# Designing a minibinder for ATP synthase subunit delta

The surface this binder covers is a mostly helical patch, with adjoining loops, on ATP synthase subunit delta from Sphingomonadaceae. It presents both nonpolar and charged side chains.

Target sequence: MSESSGIRASLAGRYASALFGLAKDEKKVDTVAGDMESLGAAFVESADLRTLVDDPSIGRGDAARAVRAIADHSKFDRLTKNFLGVLAENGRLDQLEATLAAFAQLYADHKNVAHAKVTSARPLSDAQVATLKDKLSARAGRTVNLDTRVDPELLGGIKIQMGSELIDASVRTKLNSLAQAMKG

Starting minibinder, 67 residues: MKTVEELIKTIEILLKLAKTDRGGVILSFLYGLAMALKDDGFDPKSFRKVRKAVKKVVKRFEKEMNN

Predicted starting complex, target first:
């Protein structure tokens, strides 16, 4: 699947990726996504907005002022407001609608990332974490981010929790299972 | 609406009546354009385009109020 890579290669995709990265760094992805969704909905609803935002007969400065007025009225986050200002100042409002679409795709992909809690008896090396991430991602059919922790009481092996799925391959569990089987 | 000042006043009233985020976004864009026309120099072509868009919003609000 290369659609996300293709999005990042386009001008609108590069703008969207830059904003998305900044939003992630400040832990504001959901906030900025809400702002972008509001703006996108207006573009869907209003043919006049689509026409006027990149109308060549409207001066670049006038269009920029209009876009800043949106951000002020709607009380968009500072990151969203600054981003819109950059597009306007660089004469790139013709890319705004495409950038909104690209951001929506990045946000959808972001929400589709699975998270796995990995507990091990000993700290995992960076190489072990990378291998585990690759294997779990292949199993899940999507990118998996790992949250690792150490619990020496496992005695050995690993325990992985991903959604409702639990894989417990610890020595502690194997010993408990053997004890249970000897009762039967 | 014959003047930029009348256009701005109309938009301000519509912003007070707007009930949706989409309506607020469209109207605030038109407000910013109208303010730019007032401050940066009048362009009759741009004025007519903004006025046309505002008239569409007025018609939508009148329809909603009359139910």

All structures and binding outcomes here are computed rather than measured. Each variant is made from, and compared with, the reference: the best design so far. Residues belong to the binder unless marked as the target's.

## 1. L30F

L30 lies in helix 2 of the starting design, which cannot be placed reliably on the target. What is the expected binding outcome of L30F?

Prediction: Probably much improved binding. The binder now takes a defined position, with F30 against target L52. The larger ring may cover that leucine better. This variant becomes the reference.

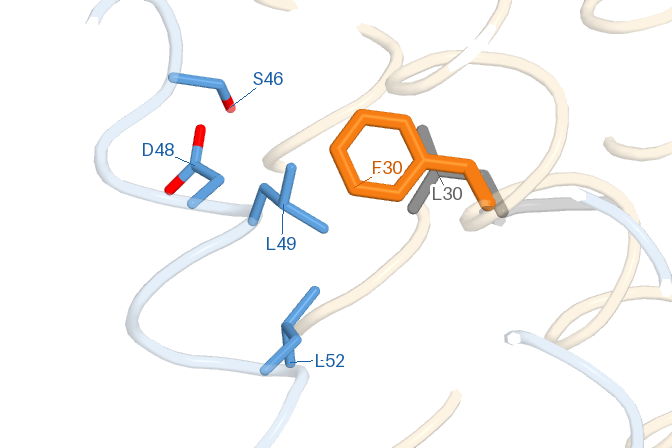
L30F near target D48, L49 and L52, with the old side chain gray, the new one orange and target residues blue. Dashes in these pictures mark polar contacts in a single prediction; some don't hold up in repeat predictions, and the text doesn't count them.

## 2. L33K

L33, in helix 2, rests against target L52, I58 and A66. How does L33K affect recognition of the target?

Prediction: Recognition suffers greatly, and no dependable complex emerges. Lysine probably pays a heavy price for bringing a charge among nonpolar side chains.

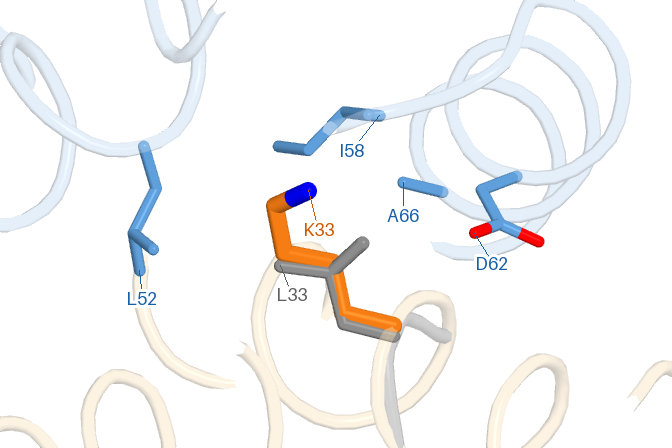
L33K with target L52, I58, D62 and A66.

## 3. S46L

S46, in helix 3, only grazes target S57. Does S46L make a better, worse or equivalent binder?

Prediction: A better binder, and the new reference. L46 meets target I58, while D39 packs against target R65 and D40 forms a salt bridge with it. Leucine likely extends the hydrophobic interface.

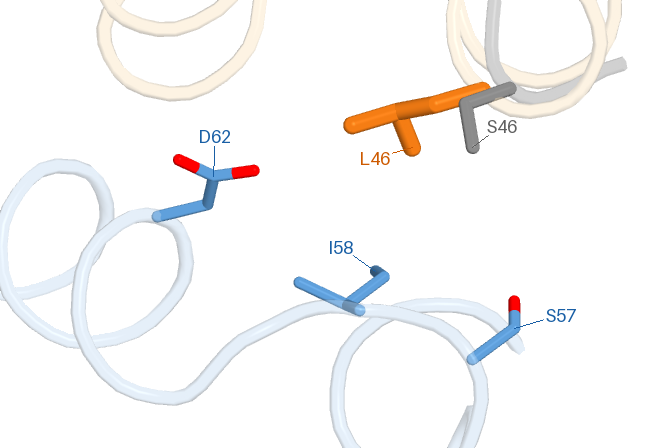
S46L with target S57, I58 and D62.

## 4. A36E+R60N

A36 in helix 2 contacts target D62, and R60 in helix 3 forms a salt bridge with target E45. True or false: A36E+R60N would boost affinity?

Prediction: False; expected affinity falls sharply. E36 pairs with target R65 but crowds the negative target D62, and D39 and D40 lose their hold on that arginine. N60 finds no lasting partner. Repulsion and lost salt bridges could both contribute.

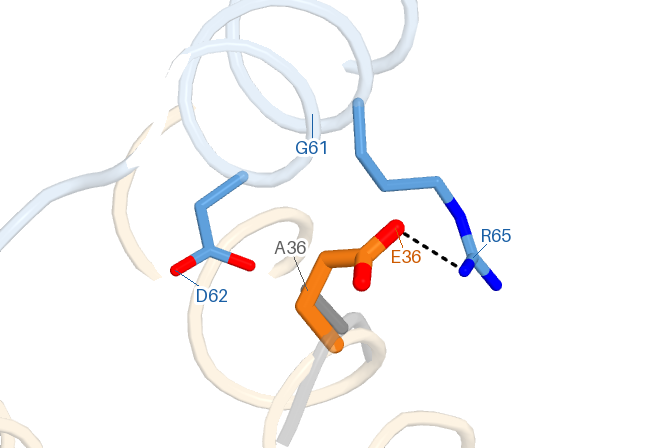
A36E with target G61, D62 and R65.

## 5. G32N

G32, in helix 2, lightly brushes target R65, A66 and A69. What should G32N do to binding?

Prediction: Probably much weaker binding. N32 presses on target A66, while L15 loses target H73 and V25 loses target S38 and L39. A side chain here may wedge the helices apart.

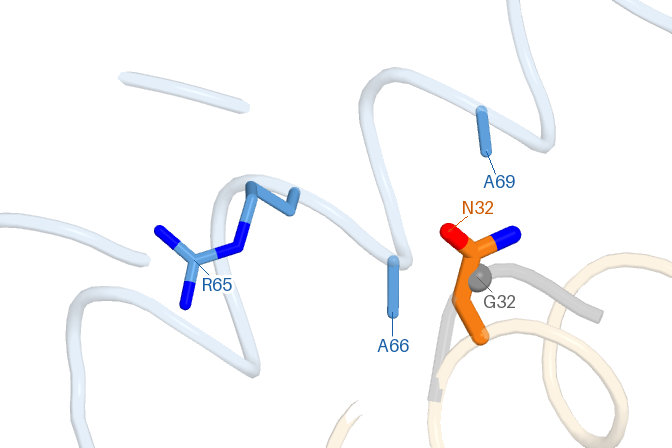
G32N with target R65, A66 and A69.

## 6. F29M

F29, in helix 2, nestles among target L49, L52, V53, A66, V67 and I70. Could you help me understand the effect of F29M on recognition?

Prediction: Recognition suffers badly, leaving the binder's placement uncertain. Methionine is also hydrophobic, but its slim, flexible chain probably cannot fill this pocket as the ring does.

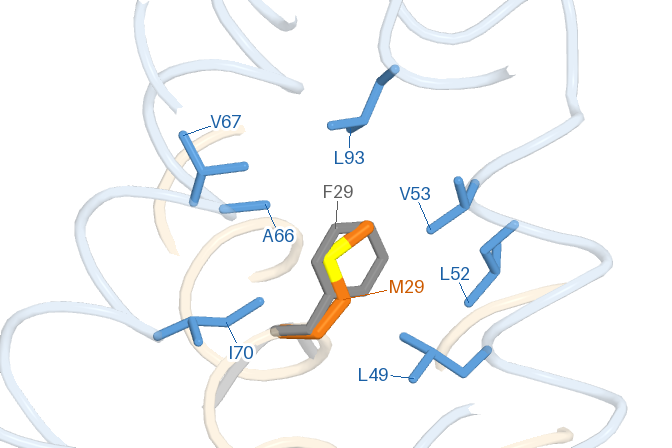
F29M with target L49, L52, V53, A66, V67 and I70.

## 7. I26Y

I26, in helix 2, lies against target A42, E45 and S46. Is the I26Y binder better, worse or equivalent?

Prediction: About equivalent, so the reference keeps I26. Y26 retains those contacts, reaches target L49 and hydrogen-bonds to target E45, while F30 adds target D48 and L49. The ring seems to fit, but the extra contacts bring no clear benefit.

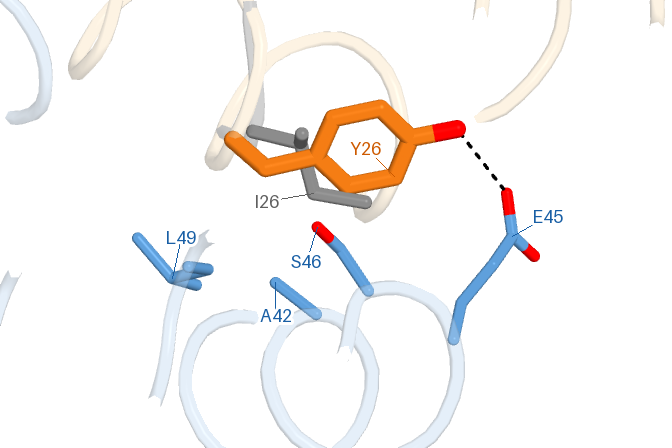
I26Y with target A42, E45, S46 and L49.

## 8. R22A+G23D

Early in helix 2, R22 contacts target A41 and A42 and forms a salt bridge with target E45. G23 has no regular partner. True or false: R22A+G23D would raise affinity?

Prediction: True, modelled affinity rises, and both mutations enter the reference. A22 still touches target A41 and A42, and M35 gains a backbone hydrogen bond to target R65. Yet the salt bridge is gone and D23 sits near the like-charged target E45, so the contacts do not readily explain the gain. Neither mutation can be credited alone.

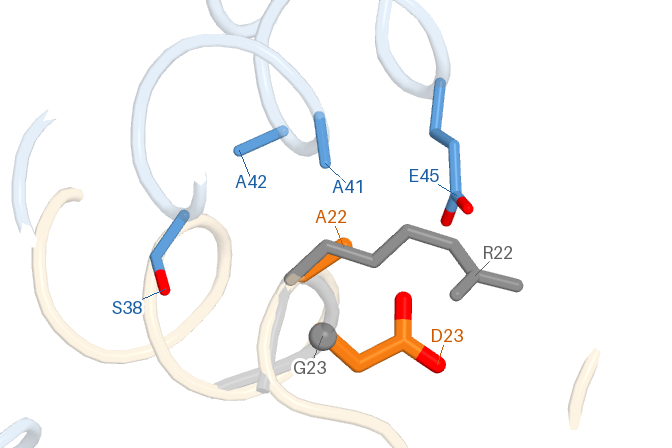
R22A+G23D with target S38, A41, A42 and E45.

## 9. L33R

L33 now touches target I58, D62 and A66. What binding outcome is expected for L33R?

Prediction: Probably greatly diminished binding. R33 keeps those neighbours, adding a salt bridge to target D62 and a hydrogen bond to the backbone of target L52. However, L46 loses target I58, and D39 no longer packs against target R65. As with lysine, burying a charge probably costs too much.

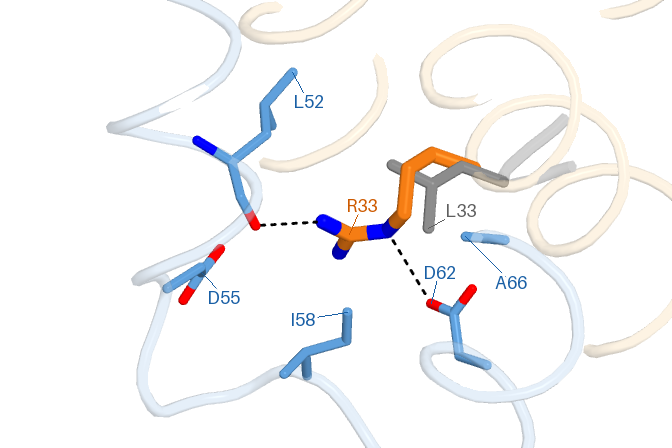
L33R with target L52, I58, D62 and A66.

## 10. L15T+L33R

L15, in helix 1, leans on target H73, and L33 on target I58, D62 and A66. What happens to recognition with L15T+L33R?

Prediction: Recognition suffers severely, with no convincing bound arrangement. L33R is already very damaging alone, so the part played by the shorter threonine is unclear.

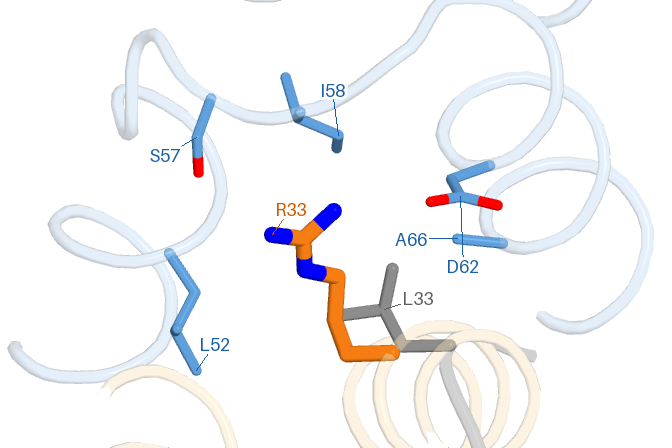
L33R with target L52, S57, I58, D62 and A66.

## 11. D23K+V25F

In helix 2, D23 lies near target E45, and V25 fits against target S38, A42 and I70. How does D23K+V25F rate: better, worse or equivalent?

Prediction: A far worse binder, which cannot be positioned with confidence. Lysine should complement the nearby glutamate, making phenylalanine's bulk the likelier problem, though neither mutation is tested alone.

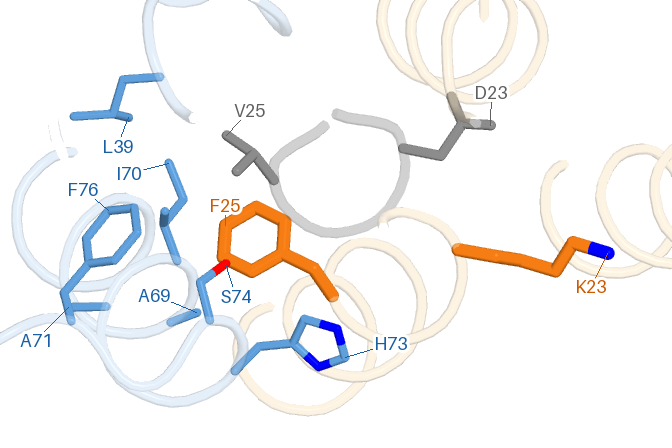
D23K+V25F laid onto the reference's pose, with target L39, I70, H73 and F76.

## 12. D21S

D21, in helix 2, just reaches target S38. True or false: D21S would strengthen binding?

Prediction: False; computed affinity stays about level, and D21 is retained. S21 makes the same glancing contact, suggesting that this peripheral position contributes little.

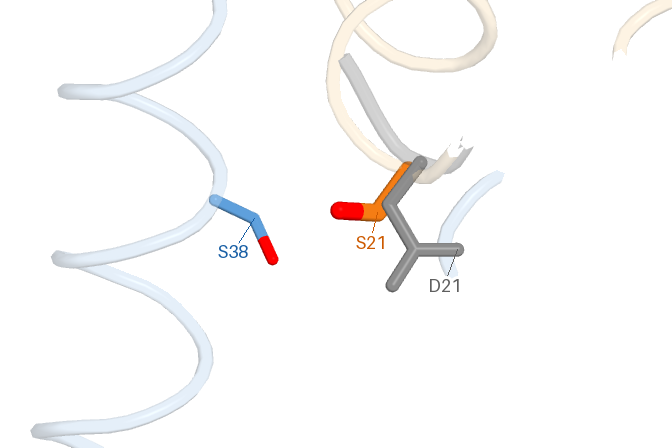
D21S with target S38.

## 13. L33F+A36P

L33 contacts target I58, D62 and A66, and A36, a turn along, also meets target D62. What is the likely outcome of L33F+A36P?

Prediction: Probably much poorer binding. F33 sits against target L52, I58 and A66, and P36 against target R65. Elsewhere, V25 trades target I70 for target F76, and Y31 replaces S28 at target H73. Extra bulk, a proline-strained helix, or both may shift the binder.

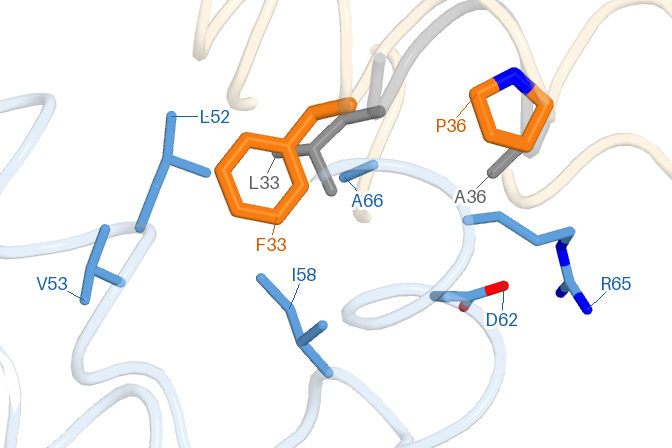
L33F+A36P with target L52, I58, D62, R65 and A66.

## 14. I26Q+M35W

I26 touches target A42, E45 and S46, while M35, also in helix 2, makes a backbone hydrogen bond to target R65. How would I26Q+M35W change recognition?

Prediction: Recognition suffers. Q26 hydrogen-bonds to target S46 and touches target L49 but leaves target A42 and E45. W35 preserves the backbone bond. Reduced nonpolar packing at position 26 may be responsible, though tryptophan's role cannot be separated.

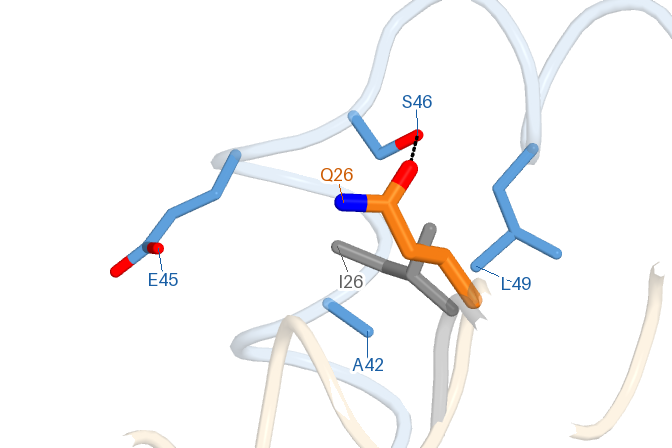
I26Q with target A42, E45, S46 and L49.

## 15. S28G

S28, in helix 2, rests on target H73. Is S28G better, worse or equivalent?

Prediction: A worse binder. G28 only skims target A66, A69 and I70, and M35 loses its hydrogen bond to target R65. Glycine probably both removes packing and loosens the helix.

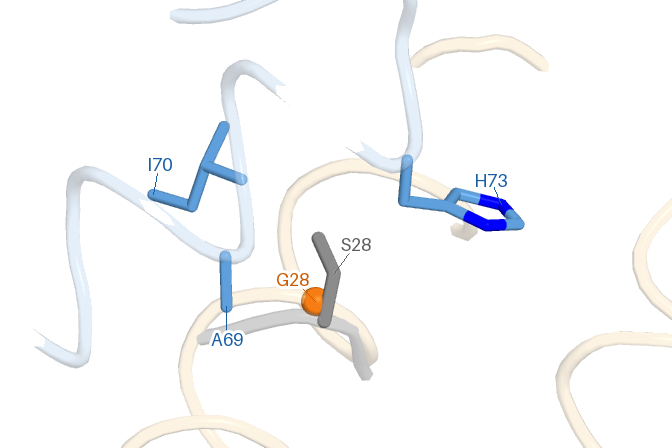
S28G with target A69, I70 and H73.

## 16. A36P

A36 sits against target D62. True or false: A36P alone would boost affinity?

Prediction: False; predicted affinity goes down. P36 contacts target R65, which loses its hydrogen bond with M35 and its salt bridge with D39. Proline likely distorts the helix. The loss is smaller than with L33F+A36P, suggesting that L33F adds harm in that pair.

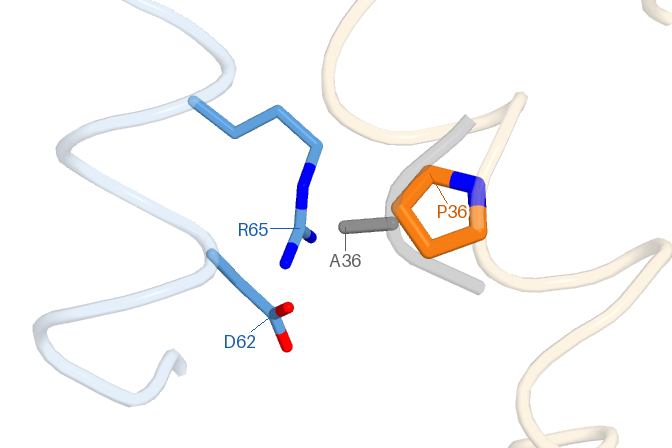
A36P with target D62 and R65.

## 17. G32Y

G32 makes only faint contact with target R65, A66 and A69. What is the expected binding outcome of G32Y?

Prediction: Probably far weaker binding, with no trustworthy placement on the target. Together with G32N, this suggests that glycine's light contact reflects a tight gap with little room for a side chain.

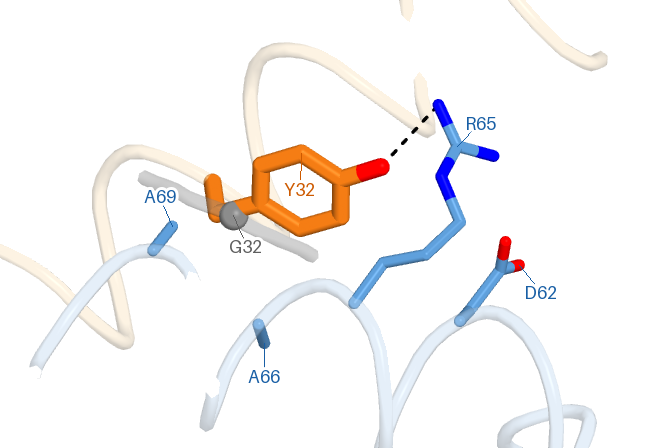
G32Y with target D62, R65, A66 and A69.

## What does this target want from a binder?

The best design overall is variant 8, carrying R22A+G23D+L30F+S46L. It is predicted to bind far better than the start, with a confidently modelled interface.

Final sequence: MKTVEELIKTIEILLKLAKTDADGVILSFFYGLAMALKDDGFDPKLFRKVRKAVKKVVKRFEKEMNN

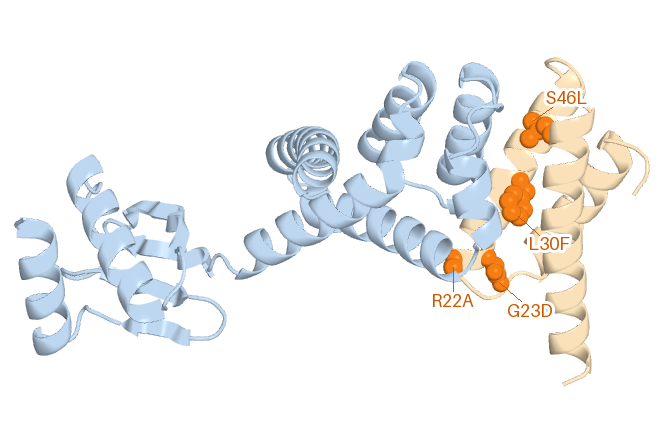
The final complex, with the target pale blue, the binder pale orange and side chains that differ from the start as orange spheres.

The predictions favor a hydrophobic face on helix 2: aromatic F29 in the target's nonpolar pocket, F30 on target L52, and leucine at 33 against target I58 and A66. From helix 3, L46 extends that face. Close to the target they favor small residues, namely glycine at 32, serine at 28 and alanine at 36. A22 and D23 are favored as a pair, while position 21 tolerates serine and position 26 tyrosine.

Around this core, modelled salt bridges join D39 and D40 to target R65, K49 to target D55, and K56 to target D48, though none of these binder residues is varied.

The predictions argue against positive charge at 33, bulk at 32, methionine at 29, glycine at 28 and proline at 36. They favor preserving the core's close fit over adding a salt bridge or hydrogen bond at its expense.